# A nanobody against Homologous-pairing protein 2 homolog

The target is Homologous-pairing protein 2 homolog: NEEIASVILAYLNEKNRPYSAQDVFCNLQKQHGLGKTAVVKAMELLALEGKIKEKTYGKQKIYFADQVSPFTWNVALLCT

The starting nanobody, numbered sequentially along its chain: QVQLVESGGGVVQTGDSLMLSCTVSGHSFIALDLGWFRQTPRKQREFVAAIDDDTDTTIYGNSVKGRFTVSRDNAKNMVYLRMNSLKPEDTAVYFCAVRAVDVEGGHPSPPEVYWGQGTQVTVSS

Predicted complex (target, then binder):
Amino acid sequence: NEEIASVILAYLNEKNRPYSAQDVFCNLQKQHGLGKTAVVKAMELLALEGKIKEKTYGKQKIYFADQVSPFTWNVALLCT
Amino acid sequence: QVQLVESGGGVVQTGDSLMLSCTVSGHSFIALDLGWFRQTPRKQREFVAAIDDDTDTTIYGNSVKGRFTVSRDNAKNMVYLRMNSLKPEDTAVYFCAVRAVDVEGGHPSPPEVYWGQGTQVTVSS
Repeated sequence: NEEIASVILAYLNEKNRPYSAQDVFCNLQKQHGLGKTAVVKAMELLALEGKIKEKTYGKQKIYFADQVSPFTWNVALLCT
Repeated sequence: QVQLVESGGGVVQTGDSLMLSCTVSGHSFIALDLGWFRQTPRKQREFVAAIDDDTDTTIYGNSVKGRFTVSRDNAKNMVYLRMNSLKPEDTAVYFCAVRAVDVEGGHPSPPEVYWGQGTQVTVSS
């Protein structure tokens, strides 16, 4: 369980973009032998603990690293 | 698809107050942050204010801090910018912006910034 959560957290930090739990499962299952239920539970726990962010649209949920703040707008503006 | 429409711009005098509104509409997206920017001819777009969609934490540009307030009404999908003690140097086109994730088809995209058309604010001496 800690190993699963650690793998997921590292993945989200490296990719630095949102994913559904299904996408994370599909992307990691071959390399790490992870089951879908284990991935979903780990992601929910990580979000509950505040280590990643969870946001919802209807029944869809997305997960991403807890590192984005409004201050990054200044960098994005320079590229417009 | 995300659409933003600003309103409330106009011509006012130095020292006046004005409130801008932005309607954020669309479907299949998740907002992360909402903000206001402004632009004058010959200058890059300047950050004015932003509000975090989750925590409602606000941040302001140095030139407007203490005079401007960003807020939102989640029930109406509205973002506001109340501008007090306006100065001629506040004259600009003001843009509402949202940083959002497209979730069409159940597969979230990397976040992108969506912009409104802008509303002109002119502050006379």

Every structure and every effect on binding described here comes from computation, not experiment.

## The CDR loops along the target's strands

D53E/P111V is expected to greatly weaken the complex relative to the starting design, our first reference. In the reference, binder D53 in CDR2 forms a salt bridge with target K55, and P111 in CDR3 rests against target P18. Glutamate keeps the charge but reaches farther, while valine frees the backbone from proline's ring. The variant cannot be placed reliably on the target, so the cause remains open.

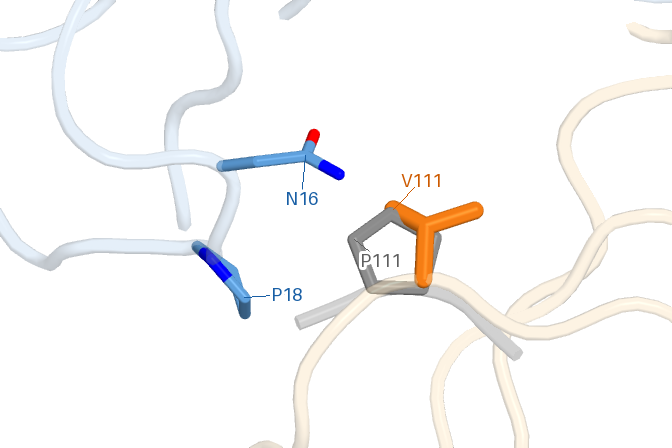
P111V beside target N16 and P18, with the old side chain gray, the new one orange and target residues blue. Here and below, any dashes link polar atoms that lie close in one sampled model; the text counts only contacts that most of the models share.

The I30P/S109G variant looks like a worse binder than the reference in the prediction. Binder I30 in CDR1 lies across target K55, T56, Y57 and I62, whereas S109 in CDR3 only grazes target R17 and P18. The variant's placement is uncertain, but proline may cover this strand surface poorly, and glycine may loosen CDR3.

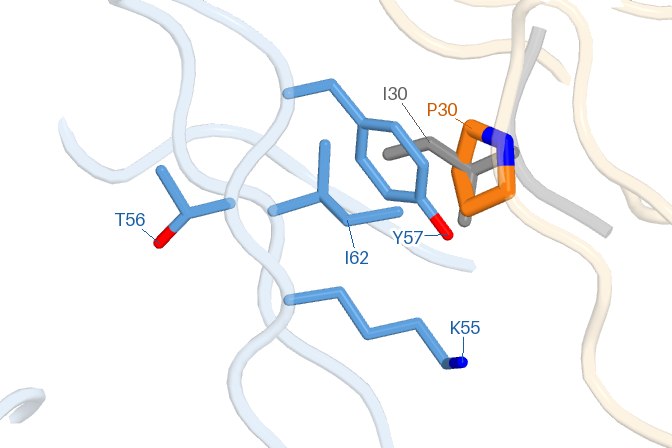
I30P with target K55, T56, Y57 and I62.

V103M/P111I is likely beneficial for binding, according to the model. In CDR3, position 103 trades valine's contacts with target Y57 and Q60 for methionine's contact with target I62, while I111 keeps the contact with target P18. Elsewhere, binder A50 meets target W73, and binder I30 leaves target T56. The longer nonpolar side chains may cover hydrophobic surface better, though their contributions cannot be separated. This variant becomes the reference.

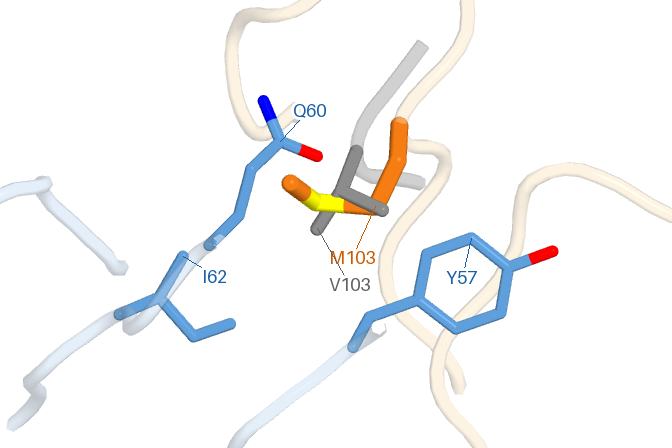
V103M with target Y57, Q60 and I62.

P108L/S109W is expected to weaken the complex severely. Binder P108 hydrogen-bonds through its backbone to target R17 and nestles against target P18, Y19 and I62; neighboring S109 makes only glancing contact. No dependable arrangement emerges for the variant. Losing the ring may disturb a closely fitted turn, and tryptophan may be hard to accommodate beside it.

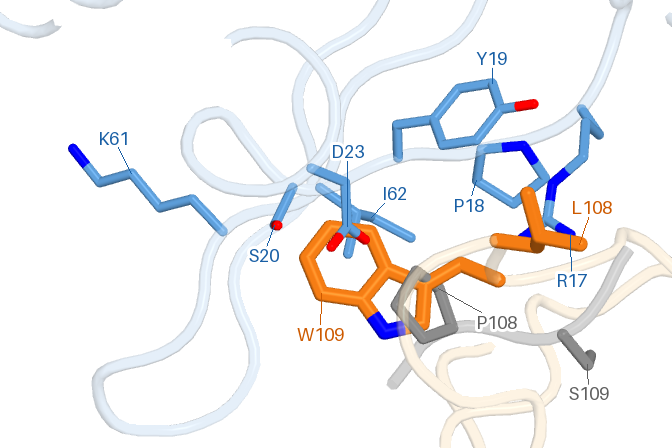
P108L/S109W laid onto the earlier design's pose, near target R17, P18, Y19 and I62.

## Around target V68 and W73

The I59V/V98Q/R99K variant is predicted to be a worse binder than the reference. Shortening binder I59 in CDR2 keeps target P70 but loses F71. In CDR3, Q98 gives up valine's faint contact with target W73. K99 stays against that tryptophan, but exchanges arginine's contacts with target V68, including a backbone hydrogen bond, for hydrogen bonds to target Q67 and T72.

Binder D33 gains contacts with target Q67 and V68, and binder F47 moves from target N74 to P70. Meanwhile, binder M103 loses target I62 and binder P108 loses target Y19. The new hydrogen bonds apparently do not repay the lost packing.

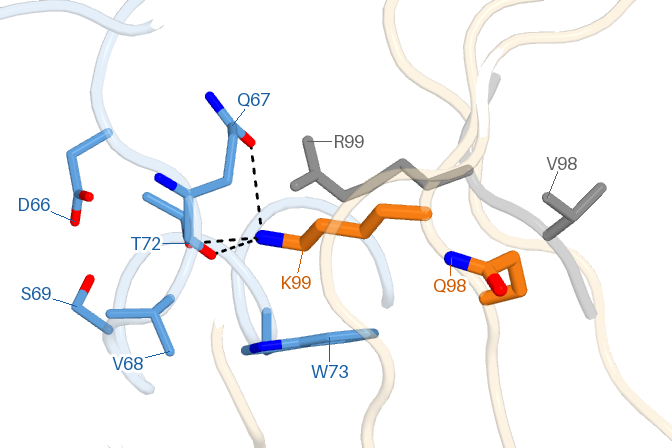
R99K and V98Q with target D66, Q67, V68, S69, T72 and W73.

## The face bearing target P18, Y57 and F64

F29L/G106T is likely very detrimental to binding in the model. Binder F29 in CDR1 just brushes target Y57, while the backbone of G106 in CDR3 hydrogen-bonds to target Q60. The variant has no trustworthy placement. Glycine permits backbone angles that other residues resist, which could matter here, but F29 might also support the shape of CDR1.

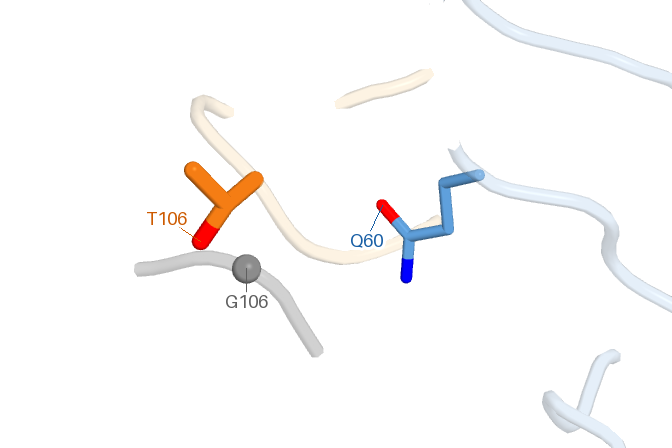
G106T beside target Q60.

I30Y/M103L is expected to weaken the complex substantially. Binder I30 covers target K55, Y57 and I62, but tyrosine retains only a light touch on I62. Binder M103 also sits against target I62, whereas leucine merely skims it and Q60. Both replacements have ample nonpolar surface, so the lost contacts suggest that shape matters as much as hydrophobicity.

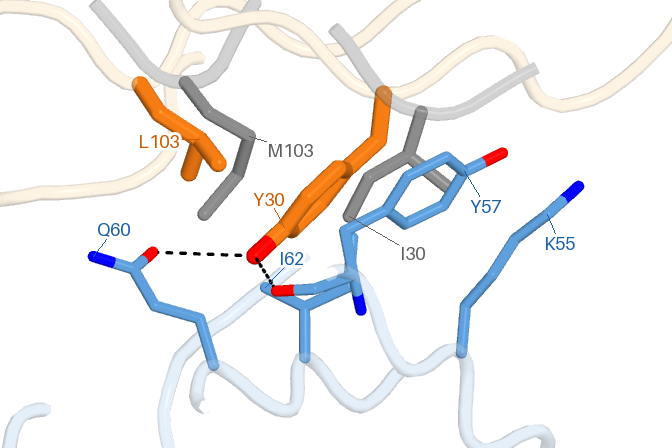
I30Y/M103L with target K55, Y57, Q60 and I62.

The S28G/V101I variant looks like a better binder than the reference in the prediction. In CDR3, I101 keeps valine's contact with target P18 and reaches target F64 in place of I62. In CDR1, G28 loses serine's backbone hydrogen bond to target Y57, and the salt bridge between binder D53 and target K55 also disappears. Better filling between target P18 and F64 may outweigh these losses, although V101I is not tested alone. Both mutations enter the reference.

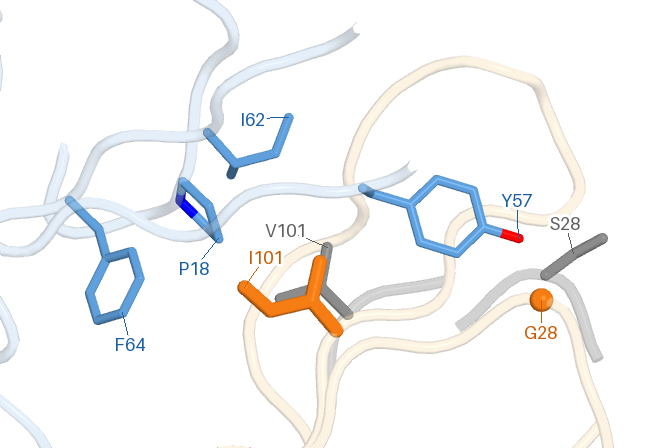
V101I and S28G with target P18, Y57, I62 and F64.

F29S/I111N is likely to be strongly detrimental to modelled binding. Binder I111 now touches both target P18 and F64, and asparagine holds no lasting contact with the target. Binder S29 grazes target Y57 much as phenylalanine does. A polar amide plausibly suits the nonpolar patch poorly, although removing the ring at 29 could carry its own cost.

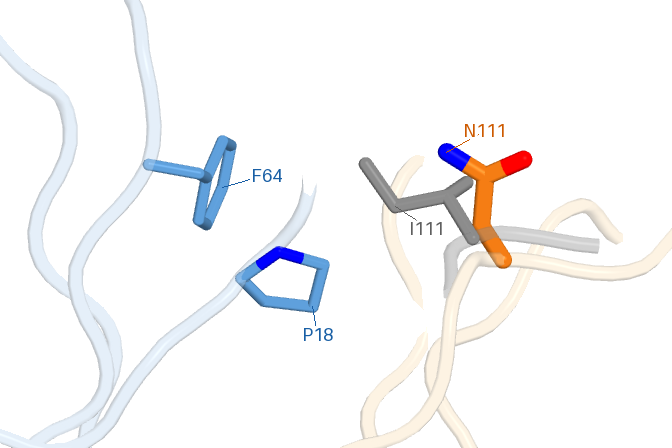
I111N with target P18 and F64.

## Target K53, K55 and the neighboring loops

D54Y/P110W is expected to weaken the complex. Binder D54 in CDR2 forms a salt bridge with target K55, which neutral tyrosine reduces to a slight touch. In CDR3, W110 leans against target R17, where proline only skims R17 and P18. That added contact seems insufficient to offset the loss of a charge pair and of proline's stiffness.

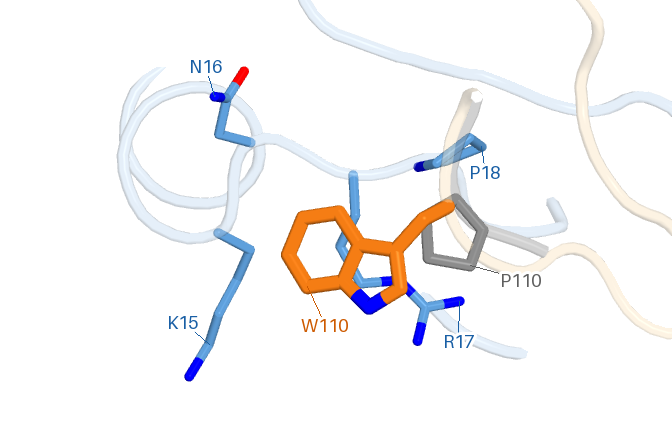
P110W with target K15, N16, R17 and P18.

The A31I/L32V/S109R variant is predicted to be a better binder than the reference. In CDR1, position 31 goes from brushing target K55 to forming a backbone hydrogen bond with it. The smaller V32 releases target K55 but keeps F64. Binder R109, like serine, stays at the fringe of target R17 and P18.

Elsewhere, binder D52 gains a salt bridge with target K53, and both D52 and binder D33 meet target V68. Since these gains involve backbone or unmutated residues, the loops may simply be settling into a better fit. All three mutations carry forward in the new reference.

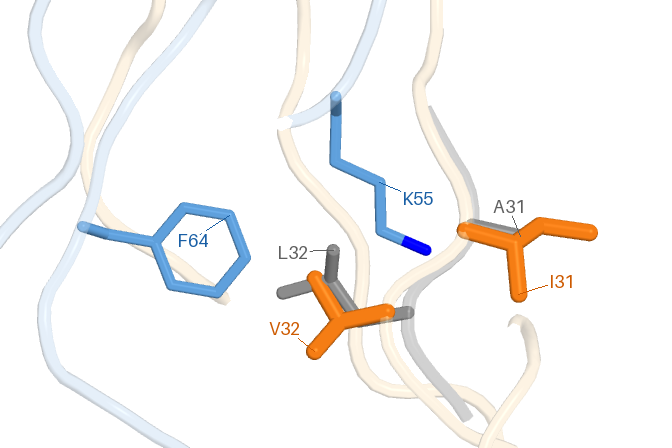
L32V and A31I with target K55 and F64.

G35V/D52G/R99I is likely very detrimental to binding in the prediction. Binder G52 loses the salt bridge to target K53 and the contact with V68. Binder I99 still touches target W73 but cannot replace arginine's current salt bridge with target D66. V35, in CDR1, loses glycine's faint contact with that tryptophan.

The whole nanobody shifts: its A50 meets target P70, but I31 loses its hydrogen bond to target K55, and D33 loses target V68 and its hydrogen bond to W73. The charge pairs may help hold the nanobody in register, though added bulk at 35 could also displace it.

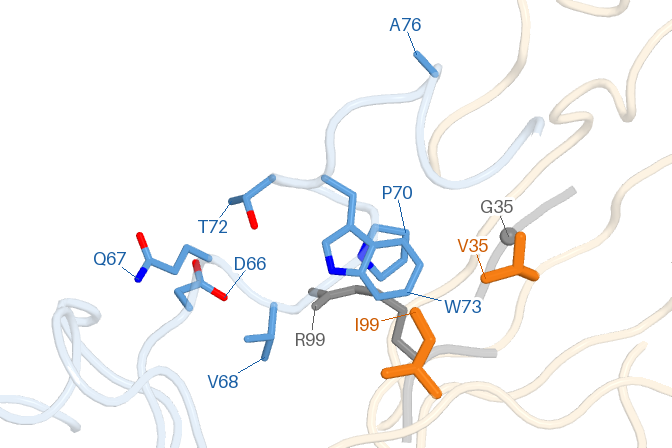
R99I and G35V with target residues including D66, V68, P70 and W73.

I30M/T57I is expected to weaken the complex. Binder M30 touches the same target residues as isoleucine, namely K55, Y57 and I62, and position 57 in CDR2 remains marginal to target V68. Binder D54 stops packing against target K55, but the contacts otherwise offer little explanation.

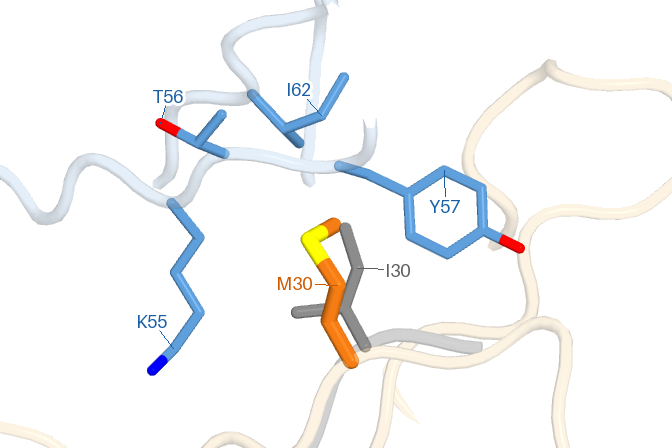
I30M with target K55, T56, Y57 and I62.

## CDR3 and its partners in CDR1 and CDR2

The V32L/P108Y variant looks like a far worse binder than the reference in the model, and its position on the target is unresolved. The reference has binder V32 against target F64 and P108 fitted among target R17, P18, Y19 and I62. Leucine at 32 is compatible with earlier references, so suspicion falls mainly on 108, where the previous replacement also accompanies a large predicted loss.

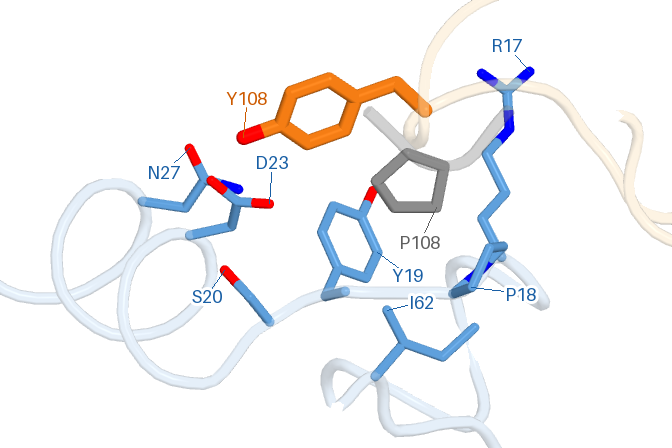
P108Y with target residues including R17, P18, Y19 and I62.

D52S/V98I/I101L is likely, as computed, to harm binding severely. Serine removes the charge with which binder D52 pairs with target K53. Leucine changes the branching of binder I101, which sits against target P18 and F64, and isoleucine enlarges binder V98 at the edge of target W73. Without a credible placement for the variant, these effects cannot be disentangled.

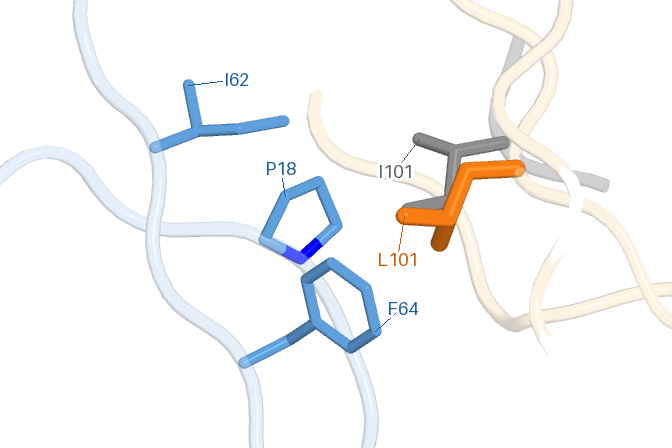
I101L with target P18, I62 and F64.

D52W/I101D/P110E is expected to weaken the complex greatly. Binder W52 spreads over target K53, D66 and V68 but forfeits the salt bridge. Binder D101 keeps target P18 and loses F64, while E110 remains peripheral to target R17 and P18. Binder R109 gains a backbone hydrogen bond to target R17, yet binder D54 loses its packing against target K55, R99 its bridge to target D66, and I111 its contact with target F64. Charge is probably being removed where it helps and added where it is costly to bury.

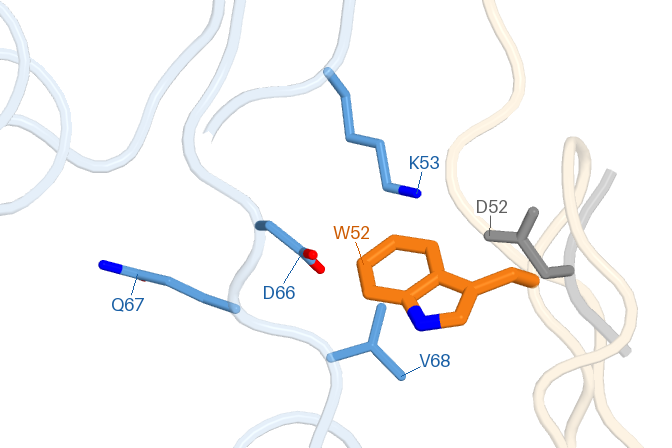
D52W with target K53, D66, Q67 and V68.

The I101N/G106N variant is predicted to be a much worse binder than the reference. It puts a polar amide where binder I101 meets target P18 and F64, and replaces the glycine whose backbone bonds to target Q60. No reliable complex emerges. Either mutation could be responsible, and the result agrees with the earlier polar substitution at 101 and the earlier loss of G106.

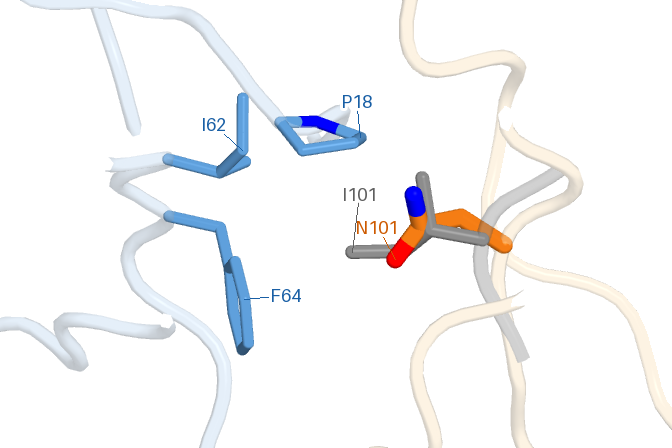
I101N with target P18, I62 and F64.

## What the target wants from a binder

The best design combines S28G/A31I/L32V/V101I/M103's parent mutation V103M with S109R/P111I. It is predicted to bind far better than the starting nanobody, and its modelled interface is moderately confident.

Its sequence is: QVQLVESGGGVVQTGDSLMLSCTVSGHGFIIVDLGWFRQTPRKQREFVAAIDDDTDTTIYGNSVKGRFTVSRDNAKNMVYLRMNSLKPEDTAVYFCAVRAIDMEGGHPRPIEVYWGQGTQVTVSS

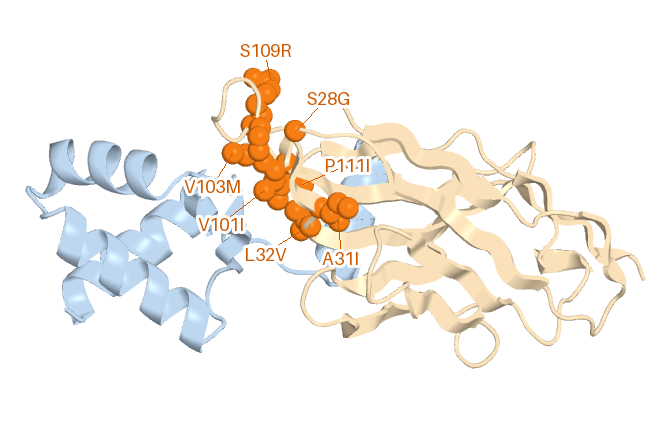
The whole final complex, with the target pale blue, the binder pale orange and side chains that differ from the start as orange spheres.

Because every variant combines mutations, preferences at single positions are inferences. The predictions favor well-fitted nonpolar side chains on the target's strand face and adjoining loop: binder I101 and I111 against target P18 and F64, V32 against F64, and I30 and M103 against Y57 and I62. They also favor keeping binder P108 and G106, whose backbones bond to target R17 and Q60.

Complementary charges border this surface. In the final model, binder D52, D53 and D54 pair with target K53 and K55, and binder R99 pairs with target D66. Target W73 is enclosed by binder D33, F37, F47, A50, A97 and R99, a cluster that is only lightly explored.

The predictions argue against polar residues at binder 101 and 111, neutralizing D52 or D54, and replacing R99, G106 or P108. They also discourage treating nonpolar residues as interchangeable, since the variants with methionine at 30 or leucine at 101 or 103 all fare worse.